# Side-chain swaps in a minibinder against the TRUD domain of tRNA pseudouridine synthase D

Target, the TRUD domain of *Azotobacter vinelandii* tRNA pseudouridine synthase D: GVPNYFGLQRFGHDGGNLAEARAFAVRRELPAQRNLRSRLLSAARSYLFNRVLAERVAVGDWNRAQPGDLLAFTDSRSFFPAGVEECADPRLALLDLHPTGPLWGAGGSPAGAATKVLEDAVGRCEAPLGDWLGEAGMLHERRILRL

Starting binder, 73 residues: MTRKEFIKKLDKLYDKDMIIASDLIKDYLVQQGYDVDDDIAFDLFDEALEANDDDDFTQDEYEELVDAFMESA

The two are predicted to dock like this:
């Protein structure tokens, strides 16, 4: 598999959407215009996902399930927690089932164990964005870490 | 999912969850027989949002949008 990063288009021309999202997040404001709001919220969620994935790539655990992960099947919006038995599921080796990373929303990471620790650490480092997404009413969603 | 159901779902998502809205667009276009991934769907949607200076799409504009997605896919 390969790491499932969001590409550069998710951040606008030259990354300008992320810079603008940070400015709104620091002010704790939402843009009134719906199109701008949608773009900036999306850029912030894409960035936080990429940050979590980058950390898991650095430690080498992005391409395997570990207890505390949230798992999803390919092309599914549903996810479920991984214990020891789920981490041994043969569908993981078949690339039908995958570990996930956050599409950030209210309440911090819904993962457990080491996964929650890592995700919440990223959330704290990027607190203006994470808090802002929660205040905007975004629900915590998941994206598969690998393709 | 029908075209009418797709437009209704998209209207609920477009200003709150562009990532999920783009995934919905991908799912609909794949259902219609097009070879589209989430990045292509995102670009199609982003172009549509940039072209529309108003905050909302009318029903007729949504119909035109879906036609444009299929022509571009």
């Amino acid at each position: 598999g390969v790491p499932n990063y969001f590409g550069l288009q998710r951040f606008g021309h030259d990354g300008g959407n992320l810079a603008e999202a940070r400015a709104f997040a620091v002010r704790r404001e939402l843009p009134a215009q719906r199109n701008l709001r949608s773009r900036l919220l999306s850029a912030a969620r894409s960035y936080l996902f990429n940050r979590v994935l980058a950390e898991r790539v650095a430690v080498g655990d992005w391409n395997r399930a570990q207890p505390g992960d949230l798992l999803a099947f390919t092309d599914s919006r549903s996810f479920f927690p991984a214990g020891v038995e789920e981490c041994a599921d043969p569908r993981l080796a078949l690339l039908d089932l995958h570990p996930t990373g956050p599409l950030w929303g209210a309440g911090g990471s819904p993962a457990g164990a080491a996964t929650k620790v890592l995700e919440d650490a990223v959330g704290r480092c990027e607190a203006p964005l994470g808090d802002w997404l929660g205040e905007a009413g975004m629900l915590h969603e998941r994206r598969i870490l690998r393709l | 999912m029908t075209r009418k159901e797709f437009i209704k779902k998209l209207d609920k998502l477009y200003d709150k969850d562009m990532i999920i809205a783009s995934d919905l667009i991908k799912d609909y276009l794949v259902q219609q027989g097009y070879d589209v991934d989430d990045d292509i769907a995102f670009d199609l949607f982003d172009e549509a949002l940039e072209a529309n200076d108003d905050d909302d799409f009318t029903q007729d504009e949504y119909e035109e949008l879906v036609d444009a997605f299929m022509e571009s896919a």

The site on the target was largely helical and rich in arginine, and the starting binder met it with aspartates. Binder Asp15 and Asp56 paired with target Arg34, Asp17 with target Arg45, Asp23 with target Arg77, Asp38 and Asp39 with target Arg10, and Asp46 with target Arg39. Binder Met18, Ile19 and Phe42 supplied nonpolar packing among these charges.

Every structure and effect reported here came from computational prediction rather than measurement. Each variant was made from the running best, initially the starting design, and compared with it. Residues belong to the binder unless identified as the target's.

## 1. Lys26Gly

The Lys26Gly variant was predicted to engage the target about as strongly as the starting design did. Lys26, in helix 2, had formed a salt bridge with target Asp75, whereas glycine made no lasting contact. Elsewhere, Asp11 gained a salt bridge with target Arg34. The lysine's bridge may have been worth little, or its loss may have been offset. The swap was not kept.

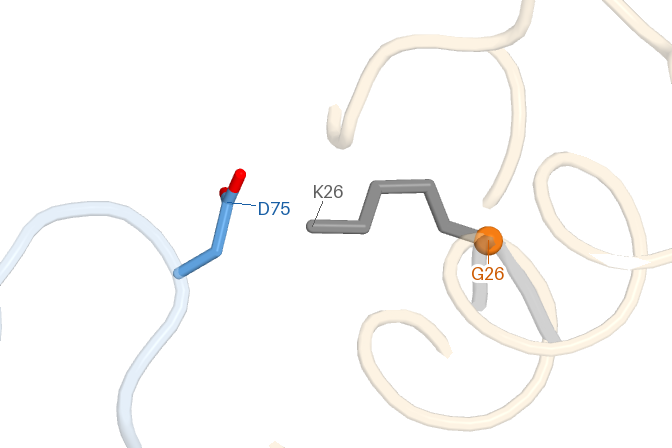
Lys26Gly beside target Asp75, with the old side chain in gray, the new residue in orange and the target in blue. Here and below, any dashes link polar atoms that lie close in one sampled model; a bond that most other predictions lack is treated as absent in the text.

## 2. Asp23Asn

Compared with the running best, the binder carrying Asp23Asn showed a gain in predicted affinity. Asp23, in helix 2, had paired with target Arg77, while the similarly sized, neutral asparagine had no regular partner. Farther away, Asp54 gained a backbone hydrogen bond to target Arg34, and Tyr14 and Asp15 each lost a contact. These changes did not clearly explain the gain. This variant became the running best.

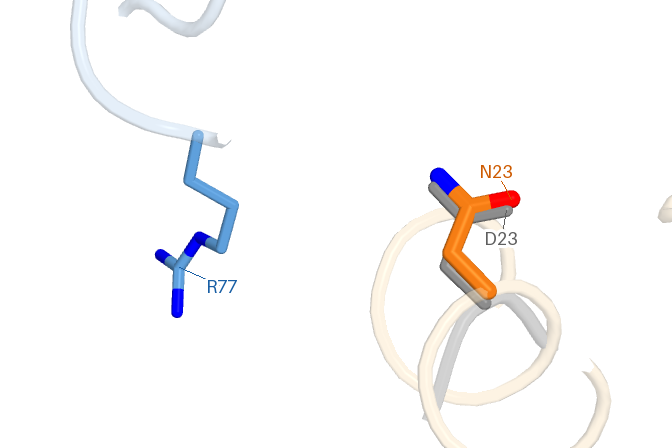
Asp23Asn beside target Arg77.

## 3. Ile20Arg, Lys26Ile and Asp54Leu

Together, Ile20Arg, Lys26Ile and Asp54Leu appeared to impair modelled binding severely. Ile20 had rested against target Arg77 and Glu141, Lys26 had paired with target Asp75, and loop residue Asp54 had hydrogen-bonded to the backbone of target Arg34 and Asn35. The variant could not be placed reliably, so its contacts were unknown. Repulsion near target Arg77 and lost loop hydrogen bonds were both plausible causes. The swaps were discarded.

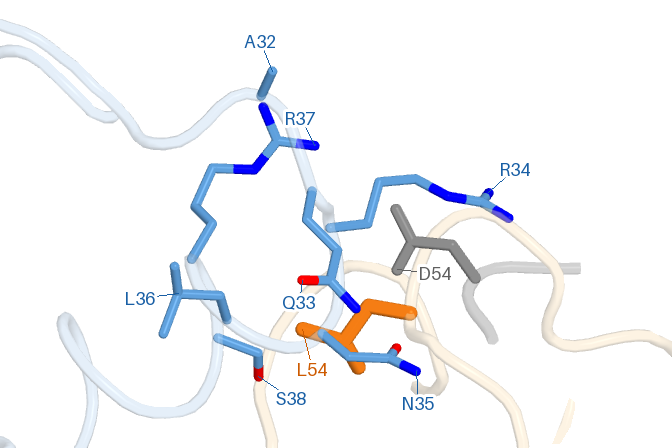
Asp54Leu, with the variant laid onto the earlier design's pose, beside target Ala32 through Ser38.

## 4. Met18Phe, Asp46Asn and Ala73Val

The variant with Met18Phe, Asp46Asn and Ala73Val was predicted to engage the target far less strongly than the running best did. Met18, in helix 2, had lain against target Arg39 and Ser42, but phenylalanine kept only the serine contact. In helix 3, Asn46 still touched target Arg39 but lacked the aspartate's salt bridge and backbone hydrogen bond. Position 73 stayed outside the interface. A weaker hold on target Arg39 was a likely cause, although no swap was isolated. None was kept.

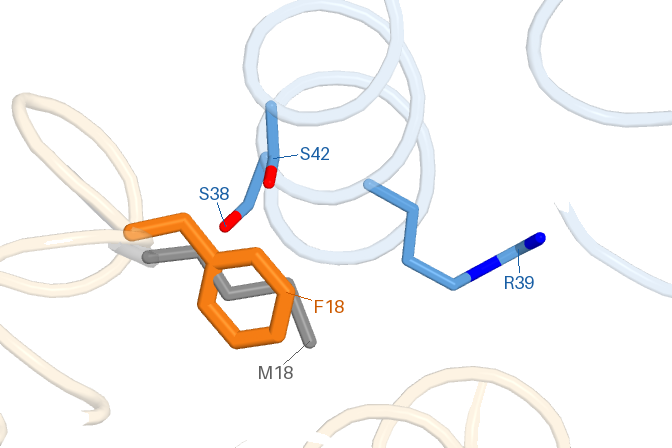
Met18Phe with target Ser38, Arg39 and Ser42.

## 5. Phe42Trp, Asp43Leu and Glu50Asp

Relative to the running best, the binder carrying Phe42Trp, Asp43Leu and Glu50Asp showed essentially no change in computed affinity. All three lay in helix 3. Tryptophan covered target Gln9 and Arg10 as phenylalanine had, Leu43 settled against target Gln9 where aspartate had only grazed it, and Asp50 preserved the salt bridge with target Arg39. This patch seemed to accept more nonpolar bulk, at least in this combination. The running best was unchanged.

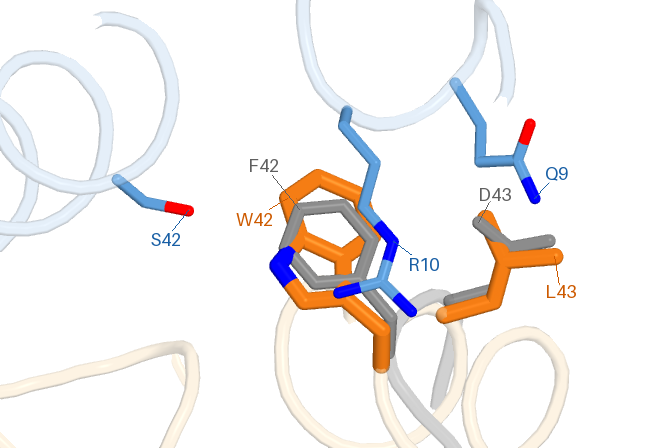
Phe42Trp and Asp43Leu with target Gln9, Arg10 and Ser42.

## 6. Asp46Ser

Asp46Ser appeared to weaken predicted binding greatly. The short, neutral serine hardly reached target Arg39, which the aspartate had held through a salt bridge and a backbone hydrogen bond. Along the same helix, Asp38 lost its bridges to target Arg10 and Arg143. The carboxylate at position 46 therefore probably helped to seat helix 3 as a whole, and it was retained.

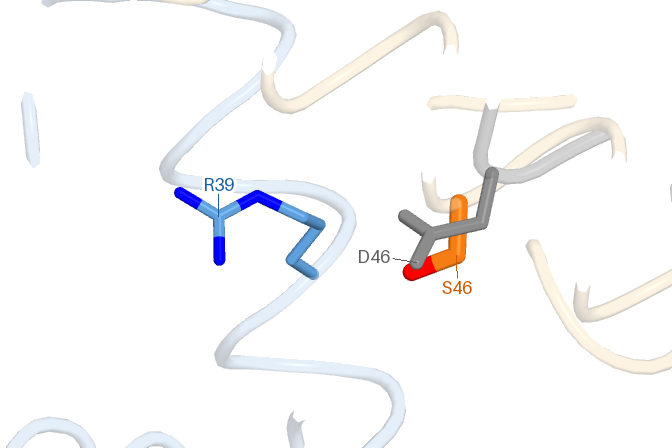
Asp46Ser beside target Arg39.

## 7. Lys16Glu

The Lys16Glu variant was computed to engage the target less strongly than the running best did. Lys16, in helix 1, had brushed target Ser38 and Met138, and glutamate brushed only the methionine. So small a change explained little. One possibility was that another acid between Asp15 and Asp17 caused repulsion within the binder. The swap was dropped.

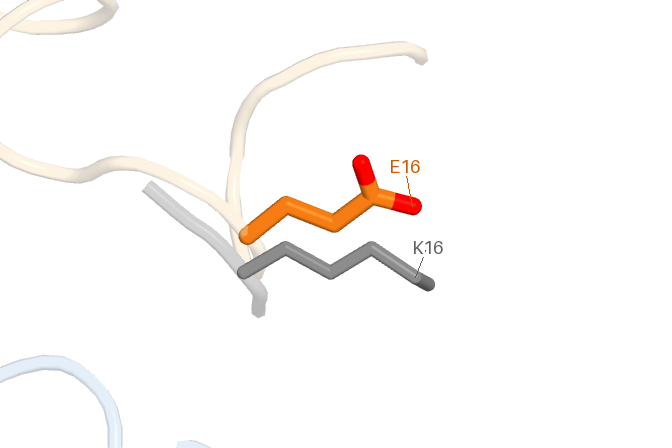
Lys16Glu, with no target residue close enough to be drawn.

## 8. Glu50Asp

Against the running best, the binder carrying Glu50Asp alone showed a loss of predicted affinity. Both acids formed a salt bridge with target Arg39, but contacts shifted elsewhere. Tyr14 and Asp15 gained interactions, while Ile20 left target Arg77 and Asp54 lost contacts with target Gln33 and Arg34. Aspartate is one methylene shorter, so keeping the bridge may have required the binder to adjust its position. The swap was not adopted here.

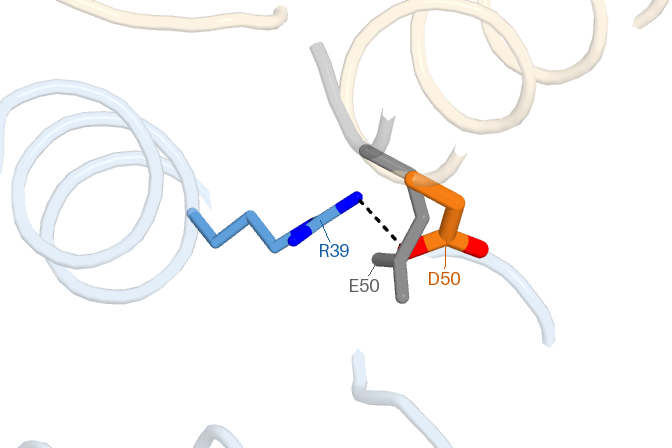
Glu50Asp beside target Arg39.

## 9. Asp54Lys

Asp54Lys appeared to impair modelled binding. Asp54 had nestled against target Gln33 and Arg34 and hydrogen-bonded to the backbone of target Arg34 and Asn35, whereas lysine made no persistent contact. A carboxylate can accept hydrogen bonds from backbone amides exposed at the start of a helix. Lysine cannot, and it may also have been repelled by target Arg34. Asp54 was retained.

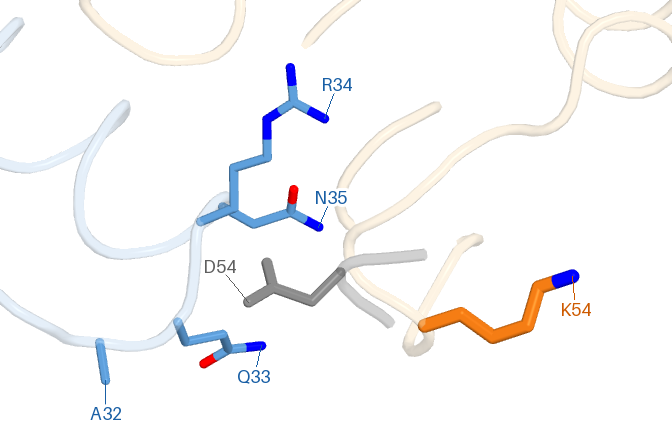
Asp54Lys with target Ala32, Gln33, Arg34 and Asn35.

## 10. Asp15Tyr, Asn52Leu and Asp55Pro

The variant with Asp15Tyr, Asn52Leu and Asp55Pro was predicted to engage the target much less strongly than the running best did. Asp15, in helix 1, had formed a salt bridge with target Arg34, and loop residues Asn52 and Asp55 had lightly touched target Asn35 and Arg34, respectively. No dependable bound arrangement emerged. Removing acids around the arginine or constraining the loop with proline could have contributed. The swaps were set aside.

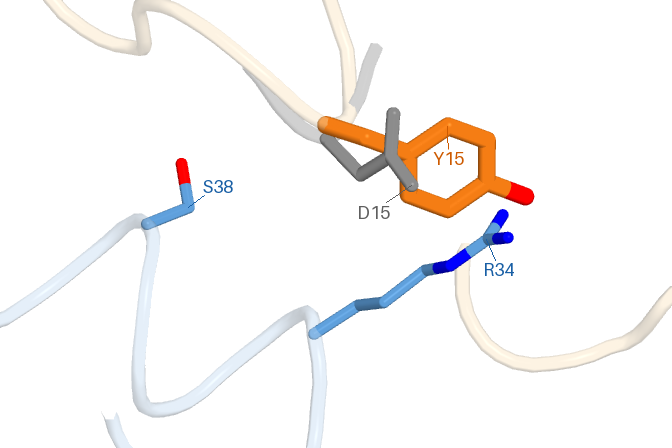
Asp15Tyr with target Arg34 and Ser38.

## 11. Ile20Glu, Asp38Tyr and Asp46Ser

Compared with the running best, the binder carrying Ile20Glu, Asp38Tyr and Asp46Ser showed a large loss of computed affinity. Its position on the target was uncertain. The swaps put an acid where Ile20 had touched target Arg77 and Glu141, and removed helix 3 carboxylates that had paired with target Arg10, Arg143 and Arg39. Because Asp46Ser alone had already produced a large loss, the other two could not be judged. None was carried forward.

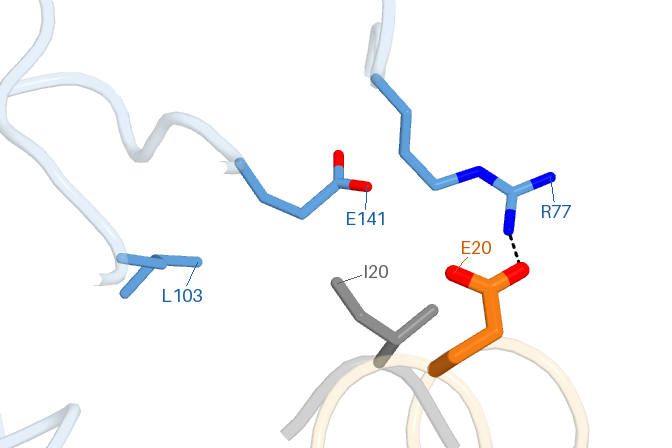
Ile20Glu with target Arg77, Leu103 and Glu141.

## 12. Phe42Arg, Glu50Asp and Asp54Leu

In combination, Phe42Arg, Glu50Asp and Asp54Leu appeared to reduce predicted binding sharply, and the complex was too uncertain to assign contacts. A positive charge replaced the ring that had covered target Gln9 and Arg10, the acid facing target Arg39 from position 50 was shortened, and position 54 lost its hydrogen-bonding side chain. Any of these might have contributed. The running best stood.

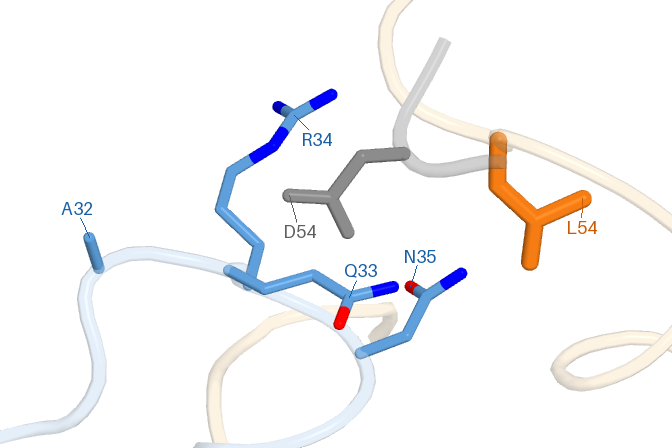
Asp54Leu, with the variant laid onto the earlier design's pose, beside target Ala32 through Asn35.

## 13. Met18Ile

The Met18Ile variant was predicted to engage the target far less strongly than the running best did. Like phenylalanine earlier, isoleucine kept the contact with target Ser42 but no longer packed against target Arg39. Neighbouring Ile19 also parted from target Ser42. The position seemed to need methionine's flexible, unbranched reach more than hydrophobicity alone. Met18 was retained.

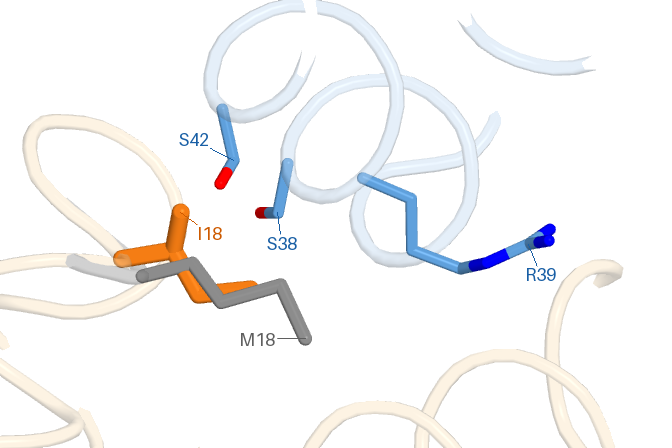
Met18Ile with target Ser38, Arg39 and Ser42.

## 14. Leu65Ile

Relative to the running best, the binder carrying Leu65Ile showed lower modelled affinity. Neither side chain at this helix 4 position made a stable contact with the target, yet Tyr14 gained contacts while Ile20 and Asp54 lost some. The effect was presumably indirect, perhaps because β-branched isoleucine altered the binder's own helix packing. The swap was not kept.

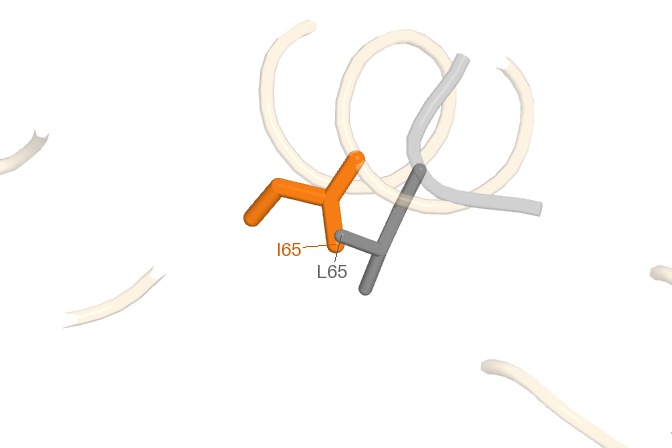
Leu65Ile, with no target residue near enough to be drawn.

## 15. Asp54His

Asp54His appeared to impair predicted binding. Histidine only skimmed target Gln33 and Asn35 and made none of the aspartate's hydrogen bonds. Tyr14 gained contacts, and Ile20 left target Arg77. Together with the lysine result, this suggested that a small, charged acceptor suited this stretch of target backbone. Asp54 again stayed.

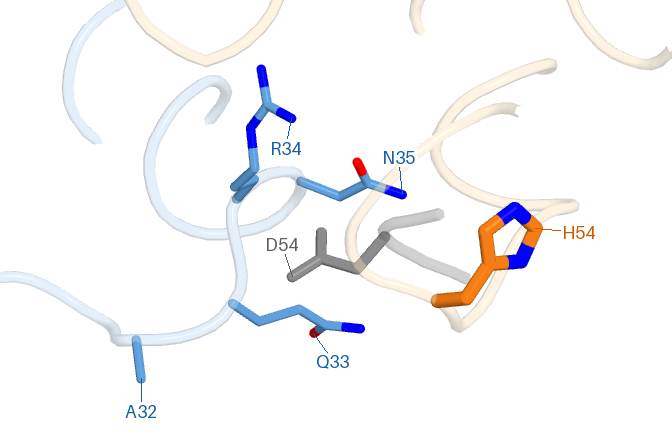
Asp54His with target Ala32, Gln33, Arg34 and Asn35.

## 16. Leu13Gly, Asp38Glu and Glu50Asp

The variant with Leu13Gly, Asp38Glu and Glu50Asp was predicted to engage the target more strongly than the running best did. Position 13, in helix 1, had no regular target partner before or after. Glu38 kept the salt bridge with target Arg143 and the backbone hydrogen bond to target Arg10, but lost the salt bridge with the latter. Asp50 still paired with target Arg39.

Elsewhere, Asp11 and Tyr14 gained contacts with target Arg34, while Ile20, Lys26 and Asp54 lost contacts. Similar shifts had accompanied poorer variants, so they did not explain the gain, and no single swap could be credited. Glu50Asp had been unfavorable alone, so its cost was apparently outweighed or altered here. All three swaps were kept.

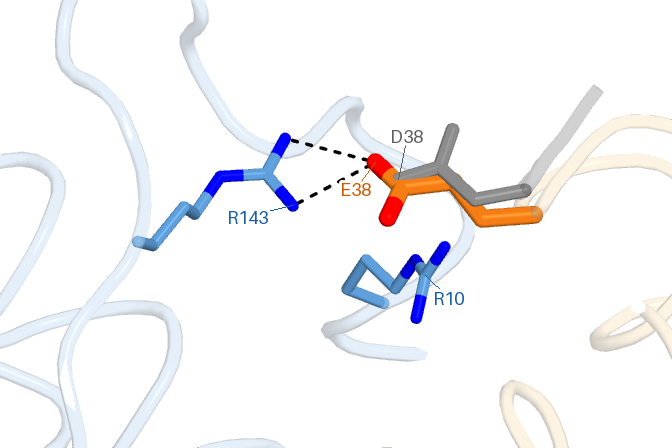
Asp38Glu with target Arg10 and Arg143.

## The final design and the target's preferences

Variant 16 was the best overall. It carried Leu13Gly, Asp23Asn, Asp38Glu and Glu50Asp, had a confidently modelled interface, and was predicted to bind far better than the starting design.

Final binder: MTRKEFIKKLDKGYDKDMIIASNLIKDYLVQQGYDVDEDIAFDLFDEALDANDDDDFTQDEYEELVDAFMESA

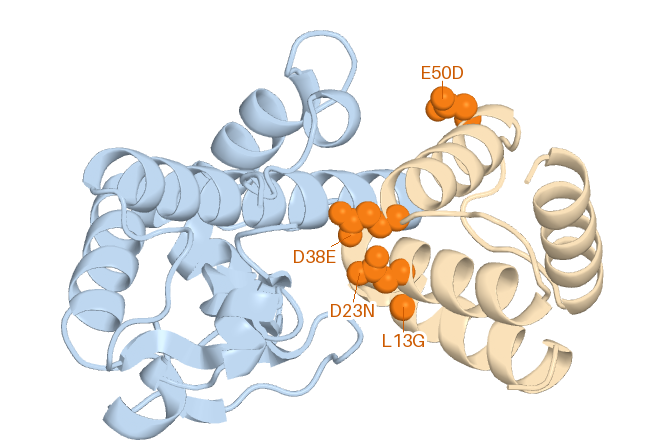
The whole final complex, with the target in pale blue, the binder in pale orange and the side chains that differ from the start as orange spheres.

The predictions favored acids placed to meet the target's arginines. In the final design, Asp46 and Asp50 paired with target Arg39, and Asp11, Asp15 and Asp56 with target Arg34. Asp17 met target Arg45, Asp27 target Arg77, Glu38 target Arg143 and Asp39 target Arg10. A loop aspartate was also favored against the backbone of target Arg34 and Asn35, a role that passed from Asp54 to Asp55.

Among the packing residues, Met18 lay against target Ser38, Arg39 and Ser42, and Ile19 against target Phe6, Ser42 and Leu103. Tyr14 covered target Arg34, Asn35 and Ser38, and an aromatic ring at position 42 covered target Gln9 and Arg10. Most of these acidic and packing positions were never varied alone, so their roles were inferred mainly from contacts.

The clearest preferences centred on target Arg39, where the predictions favored a carboxylate at position 46 and a flexible methionine at position 18. They disfavored serine at 46, isoleucine at 18, and lysine or histidine at 54. Negative charge was not rewarded everywhere, since asparagine was preferred to aspartate at position 23 and lysine to glutamate at position 16. Away from the interface, they favored leaving Leu65 in place, as even a swap to its isomer carried a predicted cost.